# Designing a minibinder for nucleoside 2-deoxyribosyltransferase

Our target is nucleoside 2-deoxyribosyltransferase from Pleosporales.

Target sequence: MDPSKPLGMTNIEKEVEDKKKQLPPWPTPVREPHKDFVHCNPPQPPQYRKFTVFTAGSIEMGDAVNWQPLMANMLNHLPITVCNPRKGSWDQSITQQAKNKLFKQQVVWELGALEQADVICFFFDTETKSPVSLLELGVWAASDKVVVCCGDAFWKSGNVHITCERYGVPCVKSFTELVPKVEEMLKEKGMELDGKGDLIEENEHVPKEKPKKKTQLEAEKKQLEEKIAQLEQRTRSRICKWMLCWPHSRRSDRVRK

Starting binder: MSDDRRYSDEDYLEFFEEVGDPEGDDERLAEELLEEIRNNPGERLYVDALIERYRRREARRRR

Every structure and binding outcome here is a computed estimate, and none has been measured.

## Helices 2 and 3 against the target

We begin in binder helix 3 with E43L and L45M. E43 grazes the target's M61 and V132, while L45 rests on target F103. This mutant is predicted to bind far worse. The binder shifts, and neither new side chain finds a steady partner, so added hydrophobicity seems to buy nothing here.

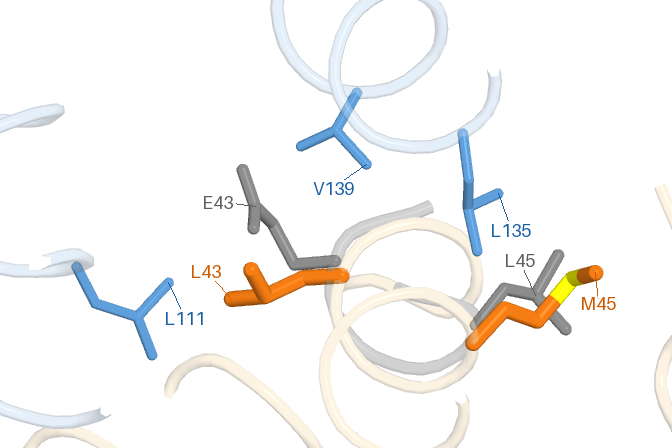
E43L and L45M are overlaid near target L111, L135 and V139, with old side chains gray, new ones orange and target residues blue. The close-ups each come from a single predicted structure, whose polar contacts are dashed; the text counts only contacts that most of the models share.

Next come M1N, at the binder's free end, and E32M in helix 2, where the glutamate lies against target P131 and W155. The pair is predicted to be neutral. In a shifted pose, M32 meets target K129 and W155, suggesting that either long side chain can cover the tryptophan.

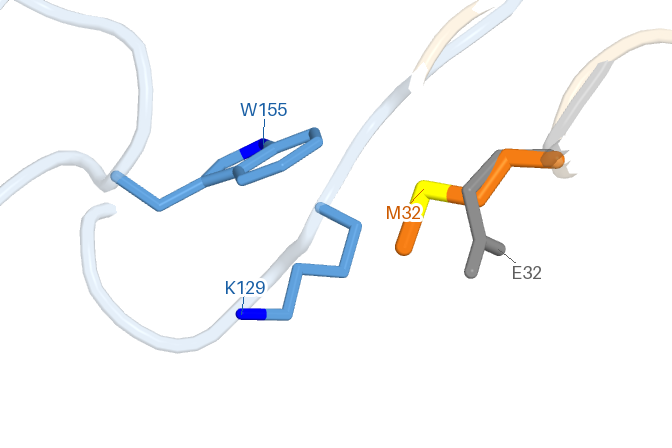
E32M is overlaid beside target K129 and W155.

Now take L33P, at a helix 2 leucine that touches target P131 and L135. The modelled interaction gets weaker. Proline keeps only the P131 contact, the binder moves, and its E23 loses a salt bridge to target R166. Lacking a backbone NH, proline probably disturbs the helix.

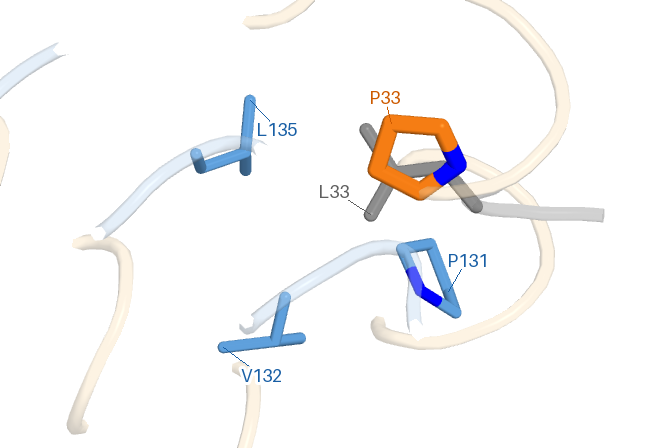
L33P sits by target P131, V132 and L135.

## Around the target's L135

The next mutant combines F16V, E36D, L50K and R60L. F16 in helix 1 and L50 in helix 3 both lean on target L135; E36 touches target P131 near the like-charged E60, and R60 skims target K212. We expect a far weaker binder. No reliable pose emerges, so we have no new contacts to read. Lysine against a hydrophobic surface is one plausible cause.

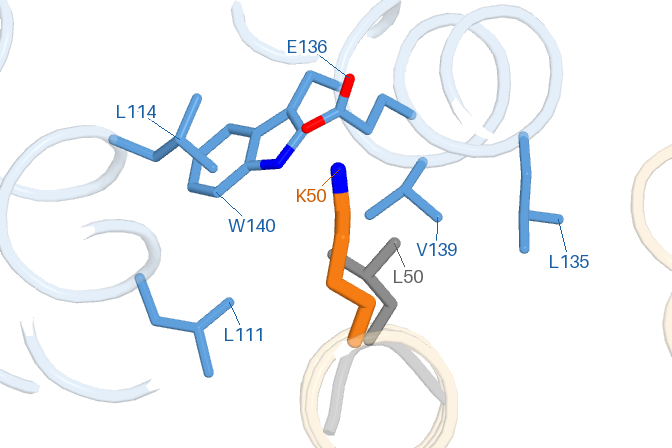
L50K is placed on the earlier pose, near target L135, E136 and V139.

What about G20K, E23Q, L33E and E36L? The binder's G20 makes a backbone hydrogen bond to target N159, E23 pairs with target R166, and L33 and E36 share target P131, with L33 also reaching L135. The set is predicted to be very harmful, and the binder cannot be placed with confidence. Burying a charge at 33 or crowding position 20 could be responsible.

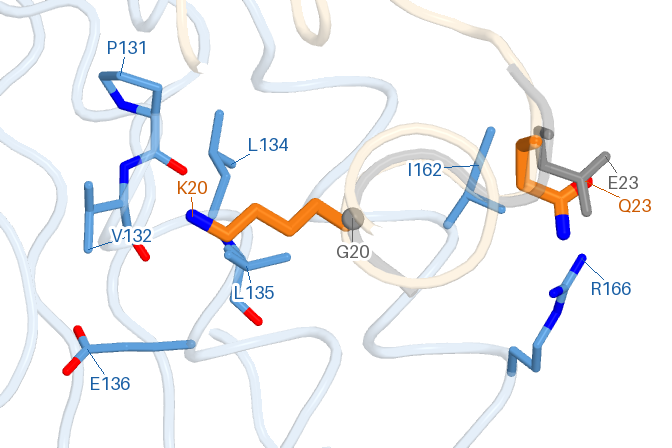
G20K and E23Q are placed on the earlier pose, with target L134, L135, I162 and R166.

Then we have G20A, D26E, P41V and L50Q. Besides the glycine, these replace a loop aspartate paired with target K156, a helix 3 proline on target F103, and the leucine on target L135. Predicted binding is far worse, again without a dependable pose. Both mutants that make position 50 polar fare badly, though neither isolates that swap.

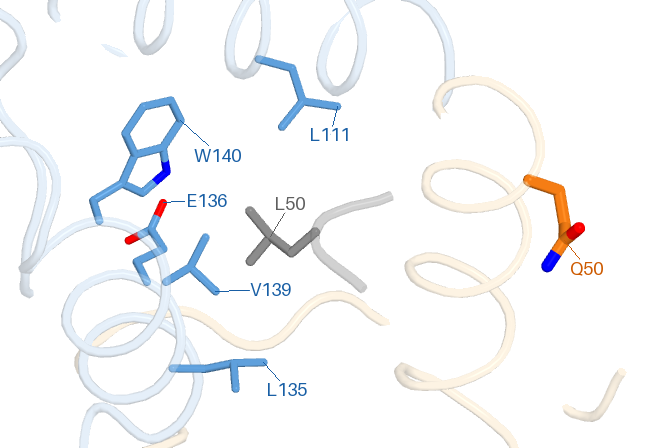
L50Q is placed on the earlier pose, among target L111, L135 and V139.

## The start of helix 3 and the target's W155

With the starting design still our incumbent, consider Y46K. This helix 3 tyrosine contacts the target's V107, E110, L111 and V132, and hydrogen bonds to its E136. The modelled interaction gets much stronger, and this mutant becomes the incumbent. As the binder resettles, K46 forms salt bridges with target E110 and E136, touches I59 and hydrogen bonds to the G57 backbone. The likely lesson is that this site, despite its hydrophobic walls, prefers a positive charge between its glutamates to an aromatic ring.

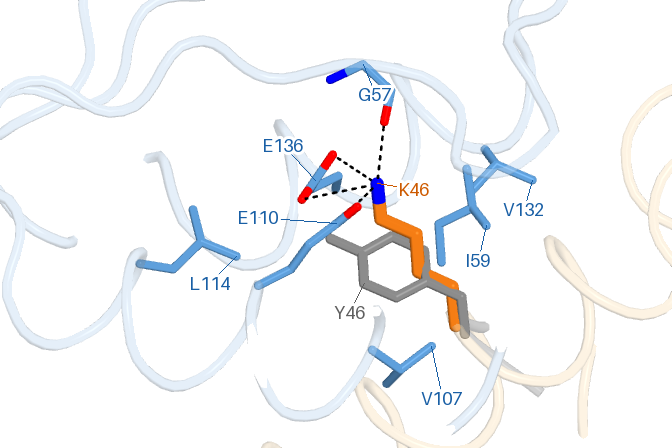
Y46K is shown with target G57, I59, E110 and E136.

On that background we try R28M and E43L. R28 in helix 2 lies on target W155, close to the like-charged K129; E43 now hydrogen bonds to target S58 and the backbone of I59 and E60. Together they are predicted to be strongly deleterious. The pose moves, M28 has no lasting contact, and L43 settles on target V132. Leucine's side chain cannot replace those hydrogen bonds, and E43L appears in an earlier loss too, but never alone.

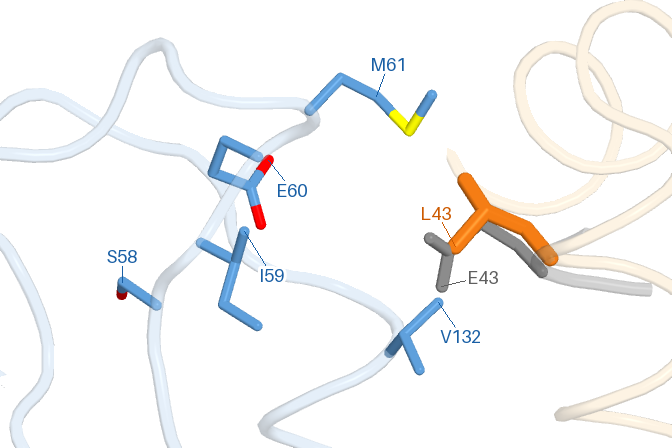
E43L appears with target S58, I59, E60 and V132.

Now we pair F16V, at the helix 1 ring touching target L135, with R28E, at that same arginine on target W155. This mutant is predicted to bind better, so both swaps are carried forward. V16 still reaches L135, while E28 keeps W155 and gains a salt bridge to target K156. Reversing a charge near the target's lysines is an attractive explanation, although the valine may contribute.

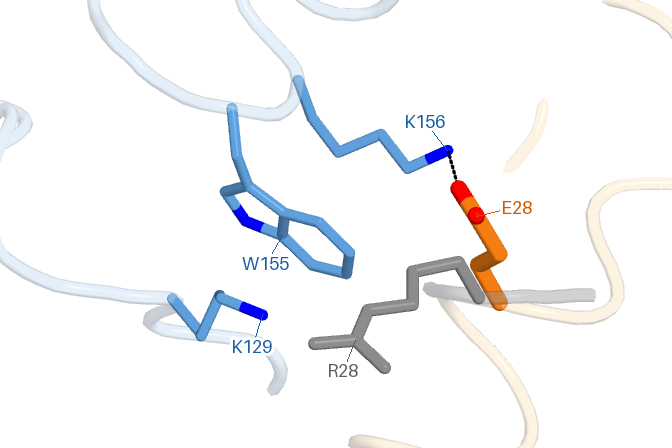
R28E is drawn with target K129, W155 and K156.

## The hydrophobic center and its rim

We return to the binder leucine on target P131 and L135 with L33V. The swap is predicted to be harmless, and the incumbent stays. Valine holds L135 in an adjusted pose, where gains and losses elsewhere may cancel.

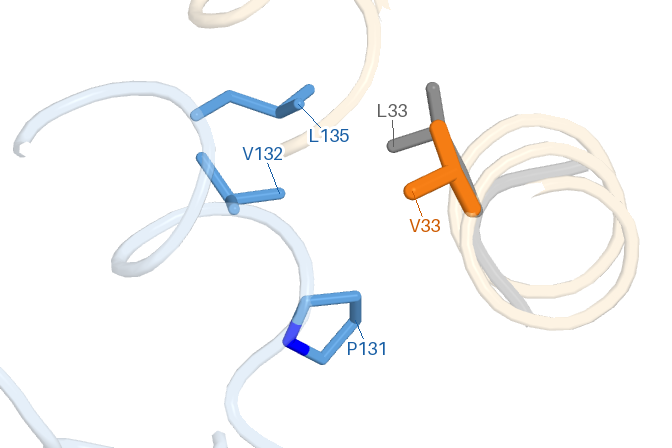
L33V is seen beside target P131, V132 and L135.

Next are G20A and L45E. The glycine now only brushes target L135 and N159, and the leucine touches target K104. The modelled interaction is about as strong as before. A20 fits against target L134 and L135 with a backbone hydrogen bond to N159, and E45 meets target K104 and V107. Extra contacts, then, need not improve the prediction.

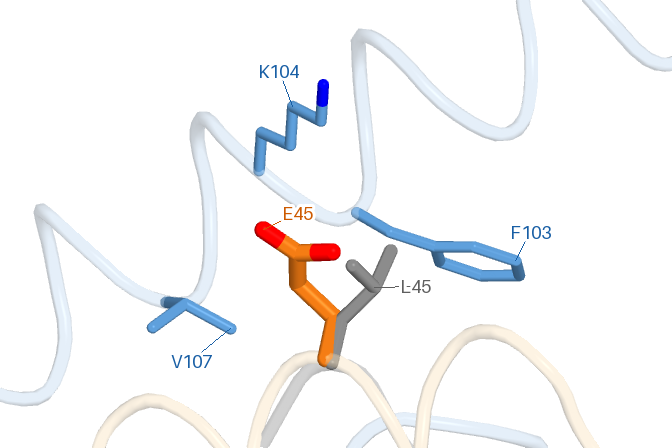
L45E is overlaid near target F103, K104 and V107.

Here L33V, facing target P131 and L135, joins E52D, at a helix 3 position with no regular partner. The combination is predicted to be neutral. V33 keeps both contacts and D52 stays off the target, as we might expect of conservative swaps.

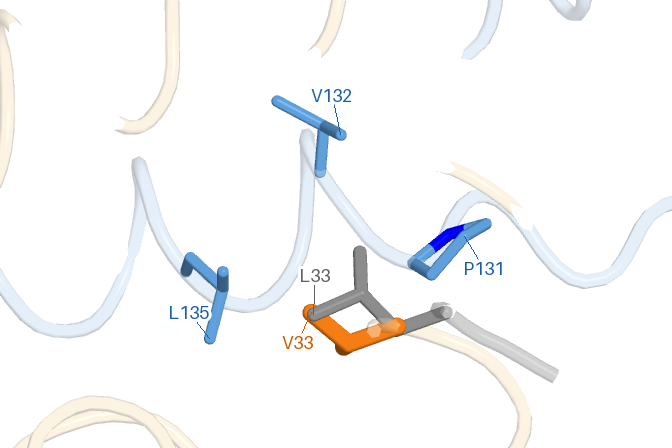
Target P131, V132 and L135 accompany L33V.

Further along helix 3, R53I replaces an arginine that pairs with target E115 and touches W140. Predicted binding hardly changes. Isoleucine gives up the salt bridge but reaches target L111, as does the binder's A49, so hydrophobic contact may compensate.

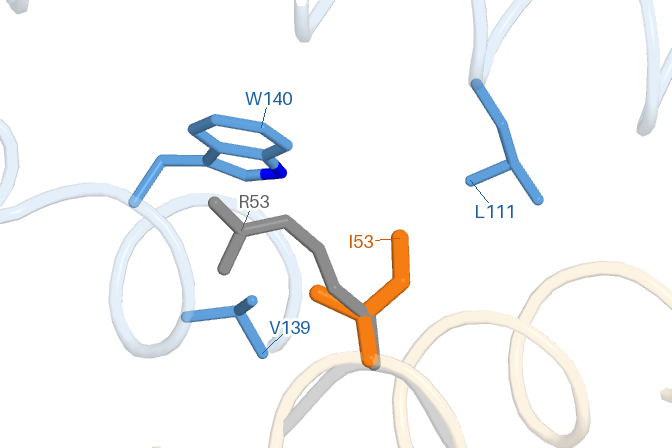
R53I is overlaid beside target L111, V139 and W140.

Now consider F15W and L33I. F15 in helix 1 sits on target L135 and V139, and L33 on target P131 and L135. This is expected to be a much weaker binder. Both new residues keep those partners, but the pose shifts, separating binder V16 from target L135 and breaking binder P22's backbone hydrogen bond to target R166. Since position 33 tolerates the similarly branched valine, we suspect the bulky tryptophan, without proof.

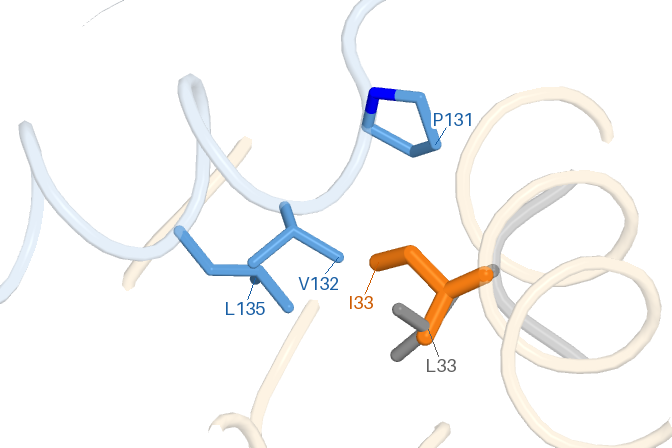
L33I is shown against target P131, V132 and L135.

What does L45E do alone, replacing the leucine on target K104? It is predicted to be neutral. Glutamate touches target K104 and V107, and the other contacts hold, suggesting a permissive edge position.

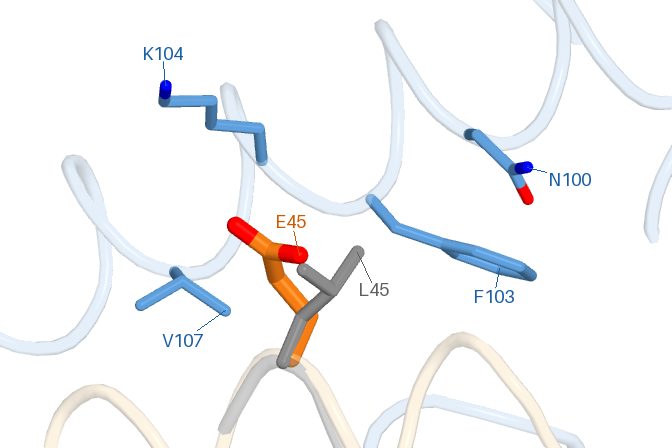
L45E appears with target N100, F103, K104 and V107.

## The loops and helix ends

Our next mutant carries P22L, E28R, N40D and K46G. In the binder's loops, P22 contacts target N159, I162 and R166, and N40 touches target E60. E28 pairs with target K156, and K46 with target E110 and E136. The swaps are predicted to be highly deleterious, leaving no trustworthy pose. Removing the lysine and reversing the charge at 28 probably matter, though the loop swaps may too.

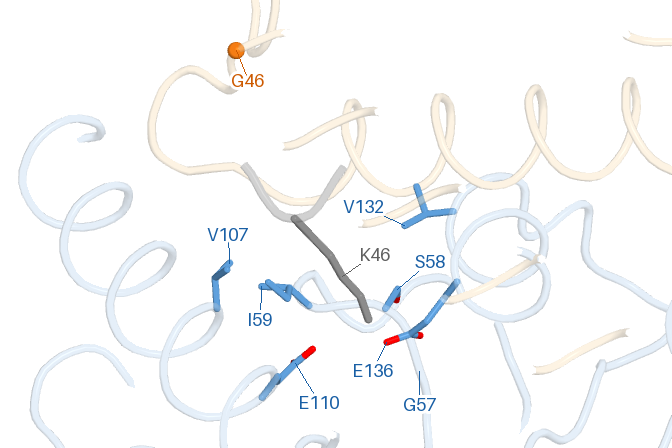
K46G is placed on the earlier pose, near target G57, I59, E110 and E136.

Now we combine G20A, L33V, R56A and R57Q. G20 grazes target L135 and N159, and L33 touches target P131 and L135. Late in helix 3, R56 has no stable partner, while R57 hydrogen bonds to the backbone of target V139. The modelled interaction gets stronger, giving us a new incumbent. In a shifted pose, A20 touches target L134 and makes a backbone hydrogen bond to N159, V33 rests on target L135, A56 reaches target P211, and Q57 preserves the bond to V139. G20A and L33V appeared earlier in neutral mutants, so the gain may come from replacing the arginines or from the combination.

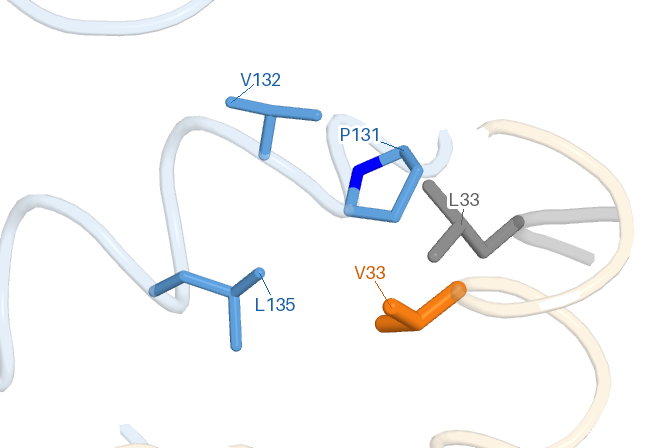
L33V is drawn near target P131, V132 and L135.

From there we try R6T, P22T, E23I and L45I. R6 has no steady hold on the target; P22 engages target N159, I162 and R166, E23 touches target I162, and L45 lies on target F103. The mutant is predicted to bind far worse. T6 and I23 find no firm partner and T22 only skims target R166, although I45 meets target N100, F103 and K104. The binder moves and its A20 loses its contacts, so a loosened loop after helix 1 is a likely cause.

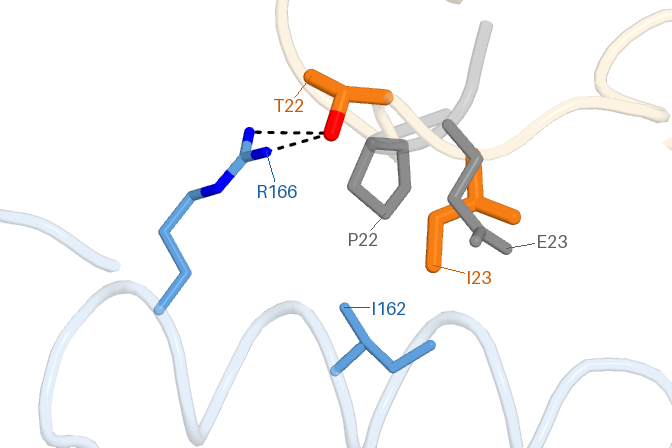
P22T and E23I are overlaid beside target I162 and R166.

## The whole interface

The best design carries F16V, G20A, R28E, L33V, Y46K, R56A and R57Q. It is predicted to bind far better than the start, with a confidently modelled interface.

Final binder: MSDDRRYSDEDYLEFVEEVADPEGDDEELAEEVLEEIRNNPGERLKVDALIERYRAQEARRRR

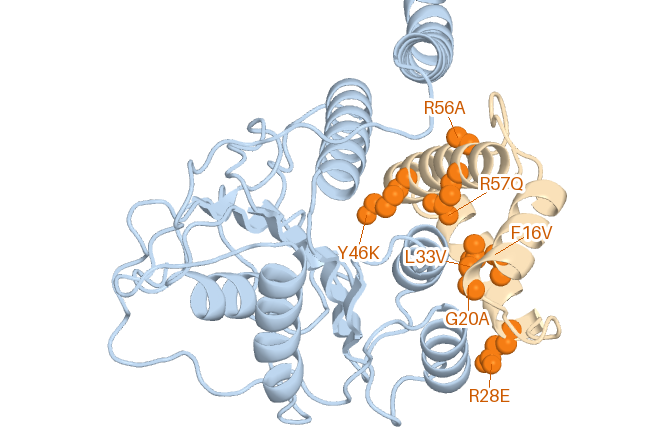
The complex shows the target in pale blue and the binder in pale orange, with changed side chains as orange spheres.

So what does this target want? Most clearly, the predictions favor lysine at binder position 46, facing target E110 and E136, although only the E110 salt bridge persists in the best design. They also favor hydrophobic side chains at binder positions 15, 16, 19, 33, 47 and 50, covering the target's V132, L135 and V139. Valine appears sufficient at 16 and 33.

Around that center, the favored model has acidic residues at binder positions 26, 28 and 32 facing target K156 and K129, with binder A20 and P22 holding the turn against target N159. It also has alanine at 56 and glutamine at 57, whose separate contributions are unknown. Positions 32, 45 and 53 each tolerate a change of chemistry.

The predictions argue against proline at 33. Less certainly, because these swaps come in groups, they disfavor polar residues at 33 or 50, tryptophan at 15, leucine at 43, and giving up the binder's P22 or K46.